# Designing an antibody against a bacterial GFA family protein

Target, a bacterial GFA family protein: MALPKDAITGGCQCGAVRYALEPKPYKIYVCHCLECQKQSASAFGLSMPLKFEDLALEGETAEYVRSTDSGARTRCIFCRQCGTRLYHRSDRSPEFVTIKAGTLDETHSIKPVAHIWVSRKQPWVVLDDDVPAYASQPPDLKGWRDELIGNSGRDK

Starting antibody Fv, numbered sequentially along each chain: VH: EVQLVESGGGLVQPGGSLRLSCAASGFTVSDDAIHWVRQAPGKGLEWVARISTKEDQIRYADSVKGRFTISADTSKNTAYLQMNSLRAEDTAVYYCAKEELVGDYSKVDVWGQGTLVTVSS VL: DIQMTQSPSSLSASVGDRVTITCRASQDITRDGEDNFAWYQQKPGKAPKLLIYWIDNLESGVPSRFSGSGSGTDFTLTISSLQPEDFATYYCQQMHNMQLTFGQGTKVEIK

The two are predicted to dock like this:
Amino acid sequence: MALPKDAITGGCQCGAVRYALEPKPYKIYVCHCLECQKQSASAFGLSMPLKFEDLALEGETAEYVRSTDSGARTRCIFCRQCGTRLYHRSDRSPEFVTIKAGTLDETHSIKPVAHIWVSRKQPWVVLDDDVPAYASQPPDLKGWRDELIGNSGRDK
Amino acid sequence: EVQLVESGGGLVQPGGSLRLSCAASGFTVSDDAIHWVRQAPGKGLEWVARISTKEDQIRYADSVKGRFTISADTSKNTAYLQMNSLRAEDTAVYYCAKEELVGDYSKVDVWGQGTLVTVSS
Amino acid sequence: DIQMTQSPSSLSASVGDRVTITCRASQDITRDGEDNFAWYQQKPGKAPKLLIYWIDNLESGVPSRFSGSGSGTDFTLTISSLQPEDFATYYCQQMHNMQLTFGQGTKVEIK
């Protein structure tokens, strides 16, 4: 696969699955819900939404399908060999994916733009006062997602 | 403007049948889910049925399973509730309501005015 | 099967009072990253009107004196300064496996 010089890259723990993203200013948020704690096996999930067309992925993956109370089916994609969770993709909006940002090759400069589900935040986690925090989900979820992806005004 | 208009209510004898219609405007019925919710005189709200045509998902309350059938006609932008084997306890105002699907979540945001069904001998 | 129990069943209050209505779910409804919990207002002879969605989000056009809170099994609707037009019955609602469950309702009467 031919990639731009400044492509953003990542992959699973064992290296069998690799991905590359179109070089865009992606934004990352933190989800503190109990599901994201289980998915990450950690205090929270670190999520980077983007268009599926901007993701190029190679290697064998498997999926776990989660069903929500509203009837959505979310496909959680992980490395078939080592089990690293890579991204999830909802059947309701298959044009988008959410990368697990801990799988990026370069993580030192990650600075989340929001916290969601802080009503479930582990008490020891300290939040940056300058970053918006929501007790559950943000009120305009579609508009919020568009803003994170850089799609909030109009597509050009 | 999003609107739902119920019709088809009336007086029916026990064991009878009735079909309610929920005509939608301002949105496409197949893009969201439609609920039927009923309210017996002087009582609270009771959920009856849900349909999402896009996701091919239908659900019924236990009290109506086997007797009621929810459906939608996308060409007419209308949902229906076919009620068979009606009982006195089915007497209620029947509302249809729109469930807006927003990502993996939803909200029930718009209700119709209701149509009265009376089941009496 | 999730049951929703509202408290109180009815109340009387004066204009300007702070009113609190609670709703208790029989099991934790926010555990899976779900917040599909809402409050509705219903005036006599009218359809229910959405006030609060996703626990604490105010629906467009609803006065700011209304607020919602809660998590797990315990949820609260608050009217910070009761107005004459707030005379109504209030219902909580949750969704589980695409099925809705309503609380039994709380009737708010103005003294």
């Amino acid at each position: 696969m031919a990639l731009p010089k400044d492509a953003i890259t990542g992959g699973c723990q064992c290296g069998a699955v690799r991905y590359a993203l179109e070089p865009k200013p992606y934004k990352i948020y933190v989800c503190h819900c109990l599901e994201c704690q289980k998915q990450s096996a950690s205090a929270f999930g670190l999520s980077m939404p983007l268009k599926f067309e901007d993701l190029a992925l190679e290697g064998e993956t498997a999926e776990y399908v989660r069903s929500t109370d509203s009837g959505a089916r979310t496909r959680c994609i992980f490395c078939r060999q080592c089990g690293t969770r890579l991204y999830h993709r909802s059947d309701r909006s298959p044009e988008f994916v959410t990368i697990k940002a801990g799988t990026l090759d370069e993580t030192h400069s990650i600075k989340p733009v929001a916290h969601i589900w802080v009503s479930r935040k582990q008490p020891w986690v300290v939040l940056d006062d300058d970053v918006p925090a929501y007790a559950s989900q943000p009120p305009d979820l579609k508009g919020w997602r568009d803003e994170l992806i850089g799609n909030s005004g109009r597509d050009k | 403007e999003v609107q739902l208009v119920e019709s088809g209510g009336g007086l029916v004898q026990p064991g009878g049948s009735l079909r309610l219609s929920c005509a939608a405007s301002g949105f496409t019925v197949s893009d969201d889910a439609i609920h039927w919710v009923r309210q017996a005189p002087g009582k609270g709200l009771e959920w009856v049925a849900r349909i999402s045509t896009k996701e091919d998902q239908i659900r019924y309350a236990d009290s109506v399973k086997g007797r009621f059938t929810i459906s939608a006609d996308t060409s007419k932008n209308t949902a229906y509730l076919q009620m068979n084997s009606l009982r006195a306890e089915d007497t209620a105002v029947y509302y249809c309501a729109k469930e807006e699907l927003v990502g993996d979540y939803s909200k029930v945001d718009v209700w119709g005015q209701g149509t009265l069904v009376t089941v009496s001998s | 099967d999730i049951q929703m129990t509202q408290s109180p069943s009815s109340l009387s209050a004066s204009v300007g009072d702070r009113v609190t209505i609670t709703c208790r779910a029989s099991q934790d409804i926010t555990r899976d990253g779900e917040d599909n919990f809402a409050w509705y207002q219903q005036k006599p002879g009218k359809a229910p009107k959405l006030l609060i969605y996703w626990i604490d989000n105010l629906e467009s056009g609803v006065p700011s004196r209304f607020s919602g809170s809660g998590s797990g099994t315990d949820f609260t609707l608050t009217i910070s300064s009761l107005q004459p037009e707030d005379f109504a019955t209030y219902y909580c609602q949750q969704m589980h496996n695409m099925q809705l469950t309503f609380g039994q309702g709380t009737k708010v009467e103005i003294k």

All structures and outcomes here come from a structural model, so they are plausible predictions that no experiment has checked.

## Step 1: light M98L

What does light M98L do in CDR-L3?

Result: The design ranks lower and is set aside. Light Met98 shares a backbone hydrogen bond with target Asp69 and rests against Ser70 and Gly71. Leucine keeps all of this except the Gly71 contact, so its shorter, branched side chain may fit less well.

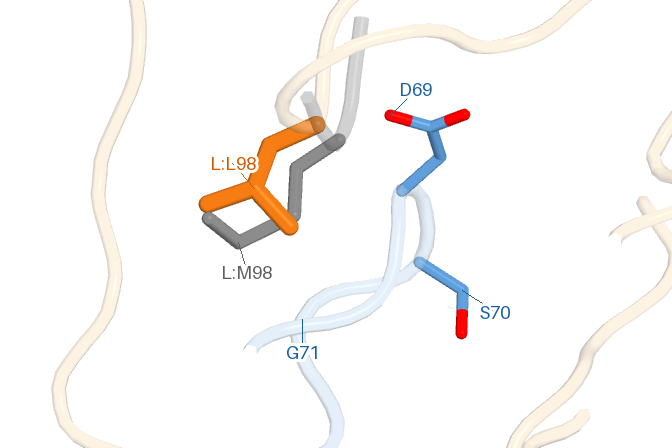
Light M98L beside target Asp69, Ser70 and Gly71, with the old side chain gray, the new one orange and target residues blue. Dashes in these pictures mark polar contacts in a single prediction; the text counts only contacts that most of the models share.

## Step 2: light H96K

How does light H96K, also in CDR-L3, compare?

Result: The ranking is about level, and histidine stays. Light His96 hydrogen-bonds to target Asp69, whereas lysine only lies against it. Despite their opposite charges, no salt bridge forms.

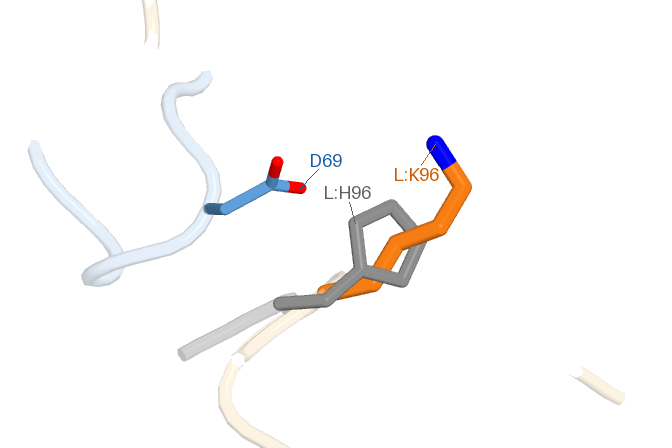
Light H96K beside target Asp69.

## Step 3: heavy G103K

What follows from heavy G103K in CDR-H3?

Result: Predicted binding hardly moves, so glycine remains. Both residues hydrogen-bond to target Arg92 through their backbone, which probably explains why the side chain makes little difference.

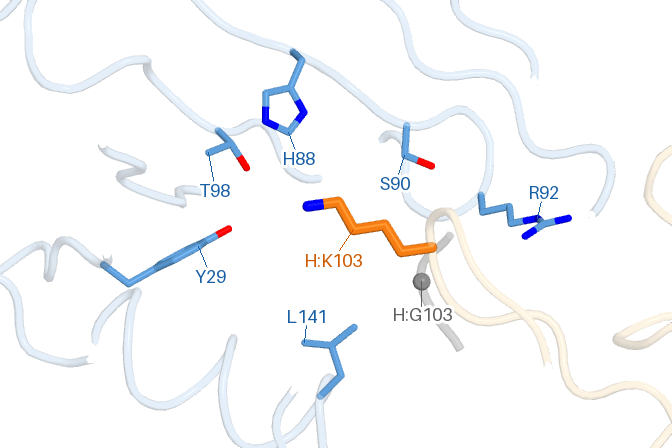
Heavy G103K among target Tyr29, His88, Ser90, Arg92, Thr98 and Leu141.

## Step 4: heavy L101F, light T30L

What happens with heavy L101F in CDR-H3 and light T30L in CDR-L1?

Result: The pair is predicted to bind more tightly and becomes the best design so far. Heavy Phe101 lies against target Arg92 as leucine did, and an aromatic face may suit the flat, charged end of arginine better. Light Leu30 gives up threonine's hydrogen bond to target Arg120 and finds no lasting partner. Neither change is tested alone.

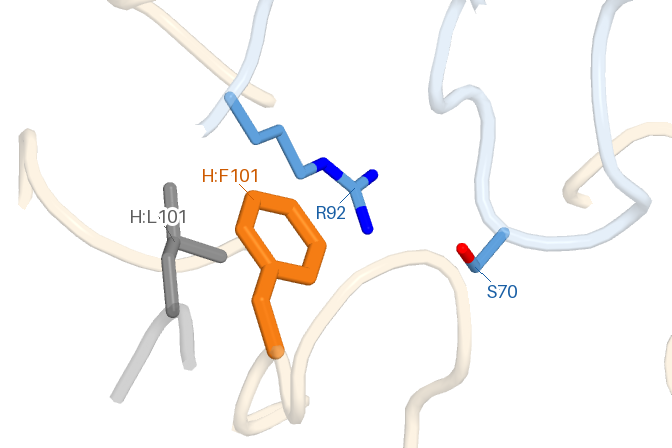
Heavy L101F near target Ser70 and Arg92.

## Step 5: heavy E55D, light G33R and M98Q

How do heavy E55D (CDR-H2), light G33R (CDR-L1) and light M98Q combine?

Result: The design ranks about the same, and none is kept. Heavy Asp55 preserves the salt bridge and packing with target Arg92. Light Gly33 grazes target Leu34 and Glu35, while arginine settles on nothing. Light Gln98 lets go of target Ser70 but holds Asp69 and Gly71.

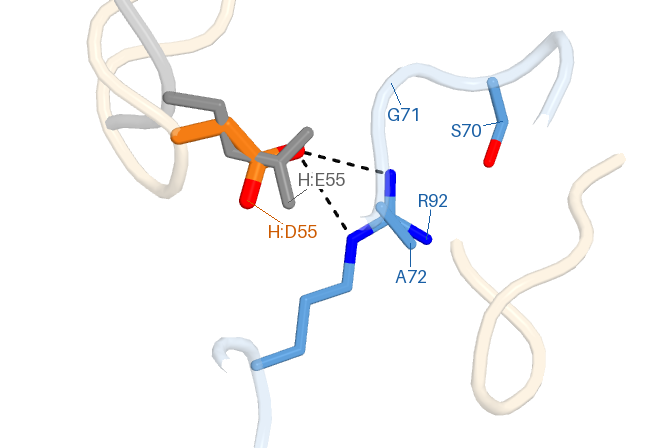
Heavy E55D near target Ser70, Gly71, Ala72 and Arg92.

## Step 6: heavy R50G, light N57S

What comes of heavy R50G in CDR-H2 with light N57S in CDR-L2?

Result: Binding is predicted to be weaker, and both are dropped. Glycine cannot supply the hydrogen bond from heavy Arg50 to the backbone of target Ser70. Light Ser57 only brushes target Ser136, to which asparagine hydrogen-bonds. Light Met98 also slips off target Ser70 and Gly71, so several losses may contribute.

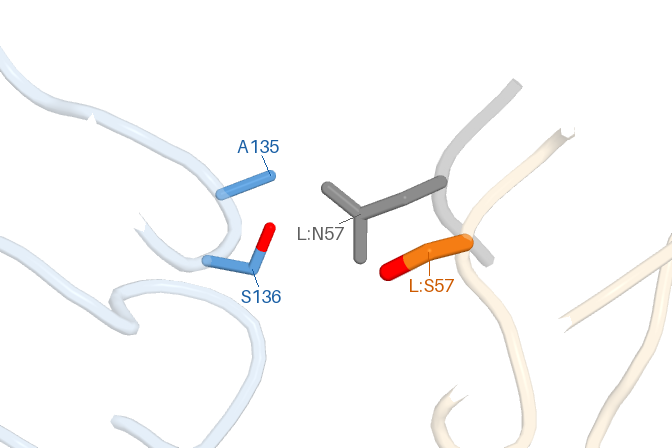
Light N57S near target Ala135 and Ser136.

## Step 7: heavy R50L, light G33S

And heavy R50L together with light G33S?

Result: This design ranks lower and is discarded. Neither new side chain holds the target, and heavy Gln57 loses its grip on target Gly71. Both replacements of heavy Arg50 accompany a decline, suggesting that its bond to target Ser70 is worth the nearby positive charge of Arg92, though neither is tested alone.

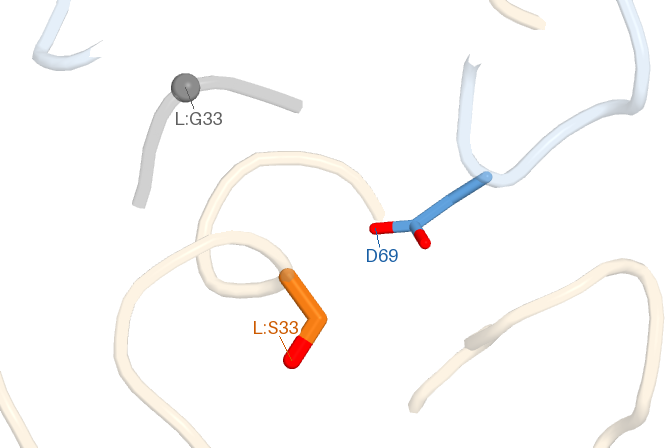
Light G33S near target Asp69, with the old binder laid onto the new pose.

## Step 8: heavy V102Y, light G33E and N36Y

What is the effect of heavy V102Y in CDR-H3 with light G33E and N36Y in CDR-L1?

Result: The design ranks higher, and all three changes carry forward. Each replaces a residue that only skims the target, and the pose shifts.

Heavy Tyr102 lies along target Lys142, in a helix, and hydrogen-bonds to its backbone. Light Glu33 nestles against target Tyr29, Cys31 and Ile116, hydrogen-bonds to Tyr29 and, through its backbone, to Trp117, and forms a salt bridge with Arg145. That pairing is open to an acid but not to the arginine or serine tried earlier. Light Tyr36 hydrogen-bonds to target Thr68 and Ser70. The gain cannot be assigned to any one change.

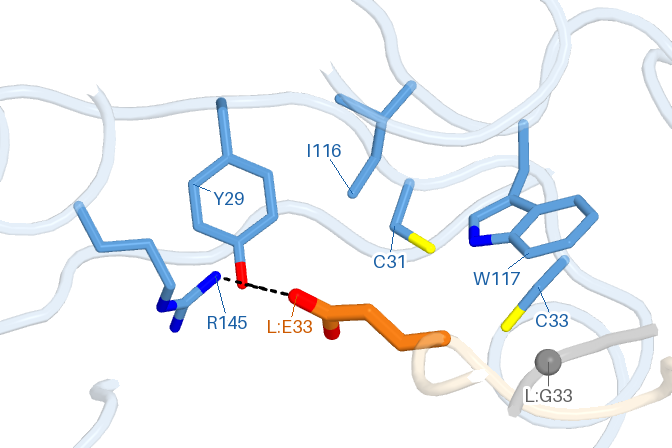
Light G33E among target Tyr29, Cys31, Cys33, Ile116, Trp117 and Arg145, with the old binder laid onto the new pose.

## Step 9: heavy F101E, light L30Y

Where do heavy F101E and light L30Y lead?

Result: The design is predicted to bind far more weakly and is set aside. Heavy Glu101 still lies against target Arg92 and adds a salt bridge, but the pose moves. Light Leu30, which by now rests on target Trp117 and bonds to Arg120 through its backbone, gives way to a tyrosine that just grazes Leu34. The new charge pair apparently cannot offset the wider disruption.

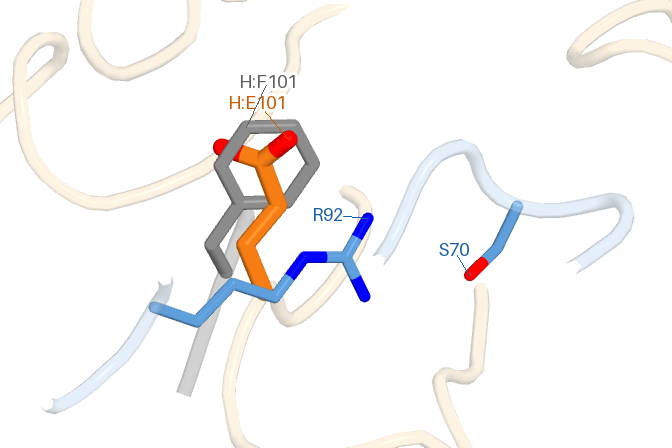
Heavy F101E near target Ser70 and Arg92.

## Step 10: light R31H, I55Y and M98N

How does the design respond to light R31H (CDR-L1), I55Y (CDR-L2) and M98N?

Result: It ranks far lower, and none is kept. Light His31 loses arginine's backbone hydrogen bonds with target Leu34 and Glu35. Light Tyr55 sits on target Trp117, as isoleucine does. Light Asn98 moves its backbone bond from target Asp69 to Ser70 and reaches Arg92. The pose shifts, and heavy Arg50 and Gln57 release target Ser70 and Gly71, so disturbed backbone pairing is a plausible cause.

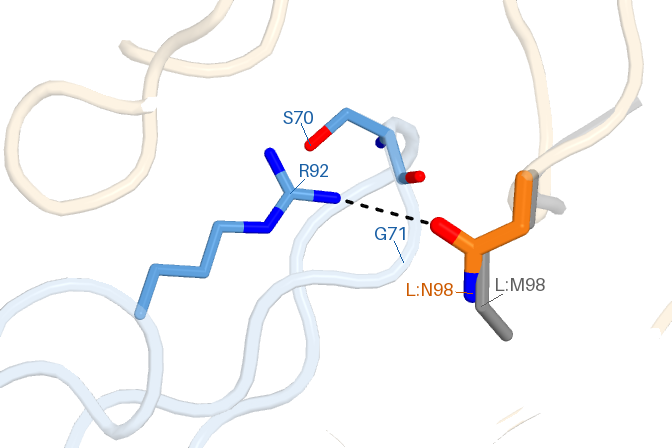
Light M98N near target Ser70, Gly71 and Arg92, with the old binder laid onto the new pose.

## Step 11: light Y53M

What does the framework change light Y53M do?

Result: Predicted binding is tighter, making this the best design so far. Neither side chain has a stable contact with the target, so the effect is presumably indirect. Heavy Tyr102 and Tyr105 gain packing against target Arg145, and Tyr102 hydrogen-bonds to Asp146, while light Asp35 and Tyr36 lose contacts. These exchanges do not clearly explain the gain.

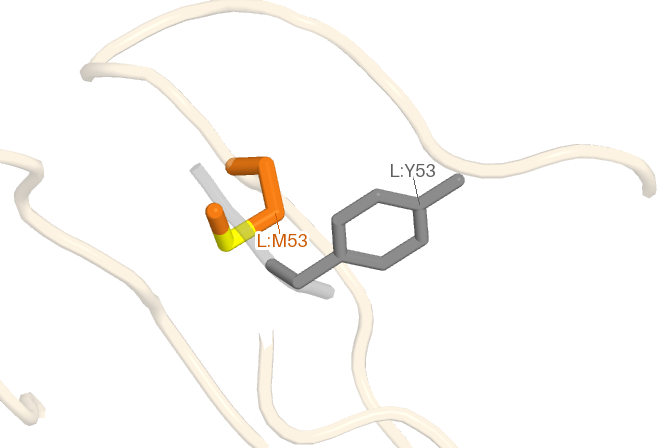
Light Y53M, with no target residue close enough to be drawn.

## Step 12: heavy E99D and Y105G

What happens in CDR-H3 with heavy E99D and Y105G?

Result: The ranking is essentially unchanged, and neither is adopted. Heavy Asp99 loses a marginal contact with target Ser70. Heavy Gly105 gives up tyrosine's hold on target Leu141 and Arg145 but bonds to Arg92 through its backbone. New backbone bonds from heavy Tyr102 and Asp104 may help compensate for the missing ring.

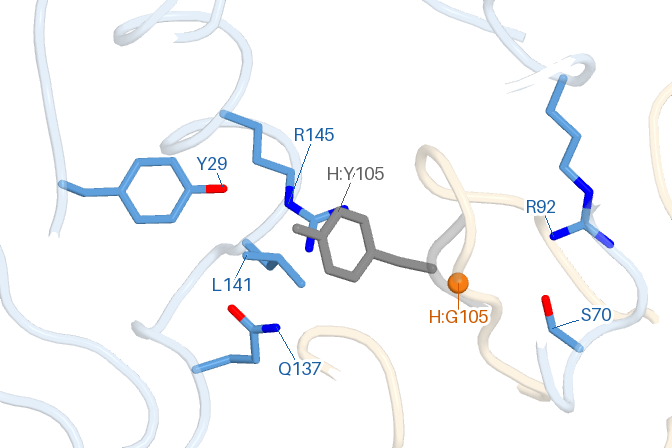
Heavy Y105G among target Tyr29, Ser70, Arg92, Gln137, Leu141 and Arg145.

## Step 13: heavy E55D, light L30I

How do heavy E55D and light L30I fare together?

Result: Binding is predicted to be similar, so the best design so far stands. Heavy Asp55 again keeps the salt bridge with target Arg92, and light Ile30 reproduces leucine's contacts with target Trp117 and Arg120. Both positions seem to tolerate a close chemical relative.

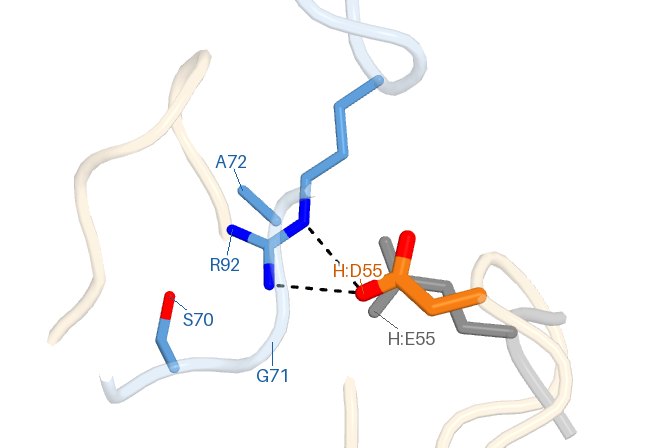
Heavy E55D near target Ser70, Gly71, Ala72 and Arg92.

## Step 14: heavy Y102V, light R31Y

What follows from heavy Y102V with light R31Y?

Result: The pair is predicted to bind much more weakly and is dropped. Heavy Val102 only brushes target Lys142, losing tyrosine's packing there and its contacts with Arg145 and Asp146. Light Tyr31 keeps the backbone bonds to target Leu34 and Glu35 and adds packing on Glu35 and Lys38. The contacts point to the loss of heavy Tyr102, although the two changes are not separated.

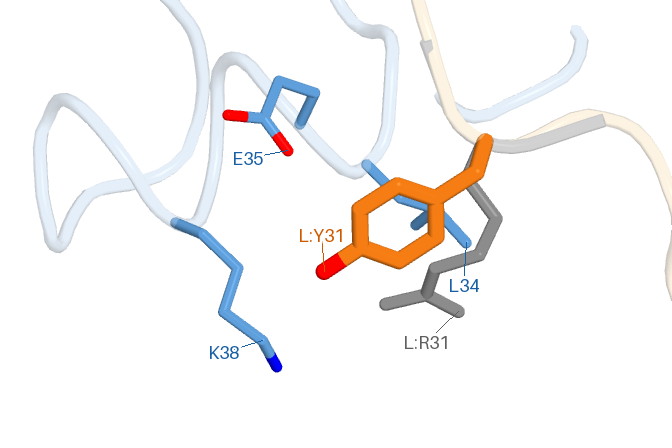
Light R31Y beside target Leu34, Glu35 and Lys38.

## Step 15: heavy Y105F, light D56N

What do heavy Y105F and light D56N, in CDR-L2, bring?

Result: The design ranks about level, and neither is kept. Heavy Phe105 still lies against target Leu141 and Arg145 and adds Gln137, but lacks tyrosine's hydrogen bond to Arg145. Light Asn56 bonds to the backbone of target Gln137, whereas aspartate only skims Ala135. Heavy Tyr102 loses target Arg145 and Asp146, so gains and losses may cancel.

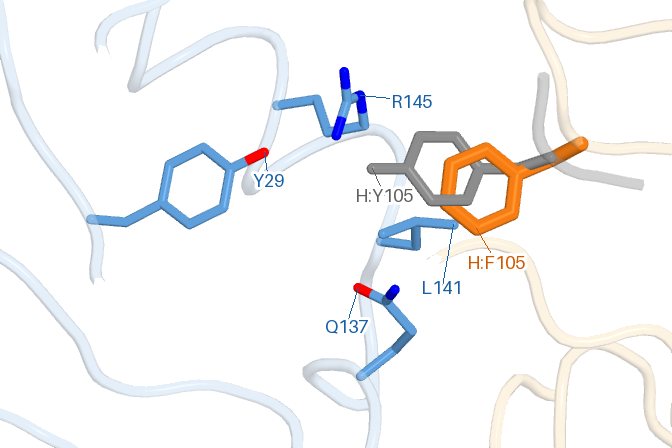
Heavy Y105F among target Tyr29, Gln137, Leu141 and Arg145.

## Step 16: light E34A

What does light E34A do in CDR-L1?

Result: Predicted binding is much the same, and glutamate stays. Alanine removes the salt bridge with target Arg66, while light Asp32 no longer sits close to the like-charged target Asp69. The bridge may be worth little, or reduced repulsion may offset its loss.

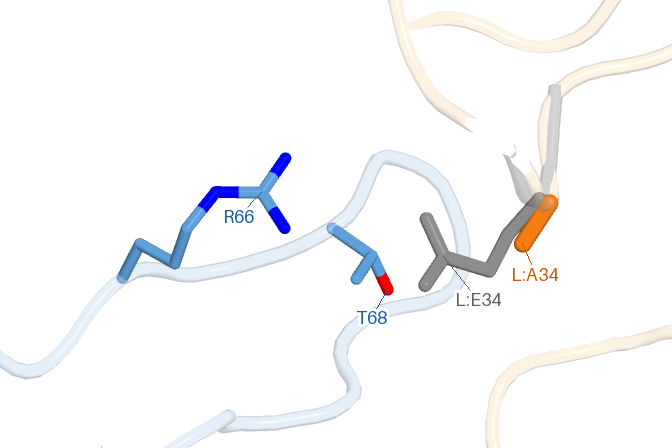
Light E34A near target Arg66 and Thr68.

## The best design overall

The design from step 11 ranks far higher than the start, and its interface is predicted with confidence. It carries heavy L101F and V102Y with light T30L, G33E, N36Y and Y53M.

Final sequence: VH: EVQLVESGGGLVQPGGSLRLSCAASGFTVSDDAIHWVRQAPGKGLEWVARISTKEDQIRYADSVKGRFTISADTSKNTAYLQMNSLRAEDTAVYYCAKEEFYGDYSKVDVWGQGTLVTVSS VL: DIQMTQSPSSLSASVGDRVTITCRASQDILRDEEDYFAWYQQKPGKAPKLLIMWIDNLESGVPSRFSGSGSGTDFTLTISSLQPEDFATYYCQQMHNMQLTFGQGTKVEIK

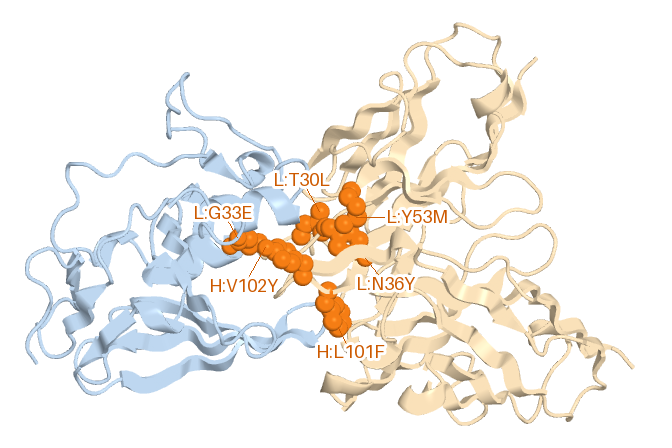
The final complex, with the target pale blue, the binder pale orange and the side chains that differ from the start as orange spheres.

## What this target wants from a binder

Along target Asp69 to Gly71, the predictions favor backbone hydrogen bonding, supplied by heavy Arg50, Gln57 and Asp104 and by light Asn97 and Met98. At target Arg92, they favor an aromatic ring at heavy 101 and an acid of either length at heavy 55.

Against the target helix bearing Lys142 and Arg145, the higher-ranked designs place tyrosine at heavy 102 and glutamate at light 33. They also have leucine or isoleucine at light 30, beside target Trp117, and methionine at light 53. Apart from that methionine, these changes arrive in groups, so their individual worth is uncertain. Heavy 103 and 105 and light 34 and 96 appear more forgiving.

The predictions disfavor leucine at light 98, designs lacking heavy Arg50, and combinations that strip away heavy Tyr102 or break the backbone pairing of light Arg31 and Met98. An extra salt bridge is no guarantee of tighter predicted binding when the surrounding contacts come apart.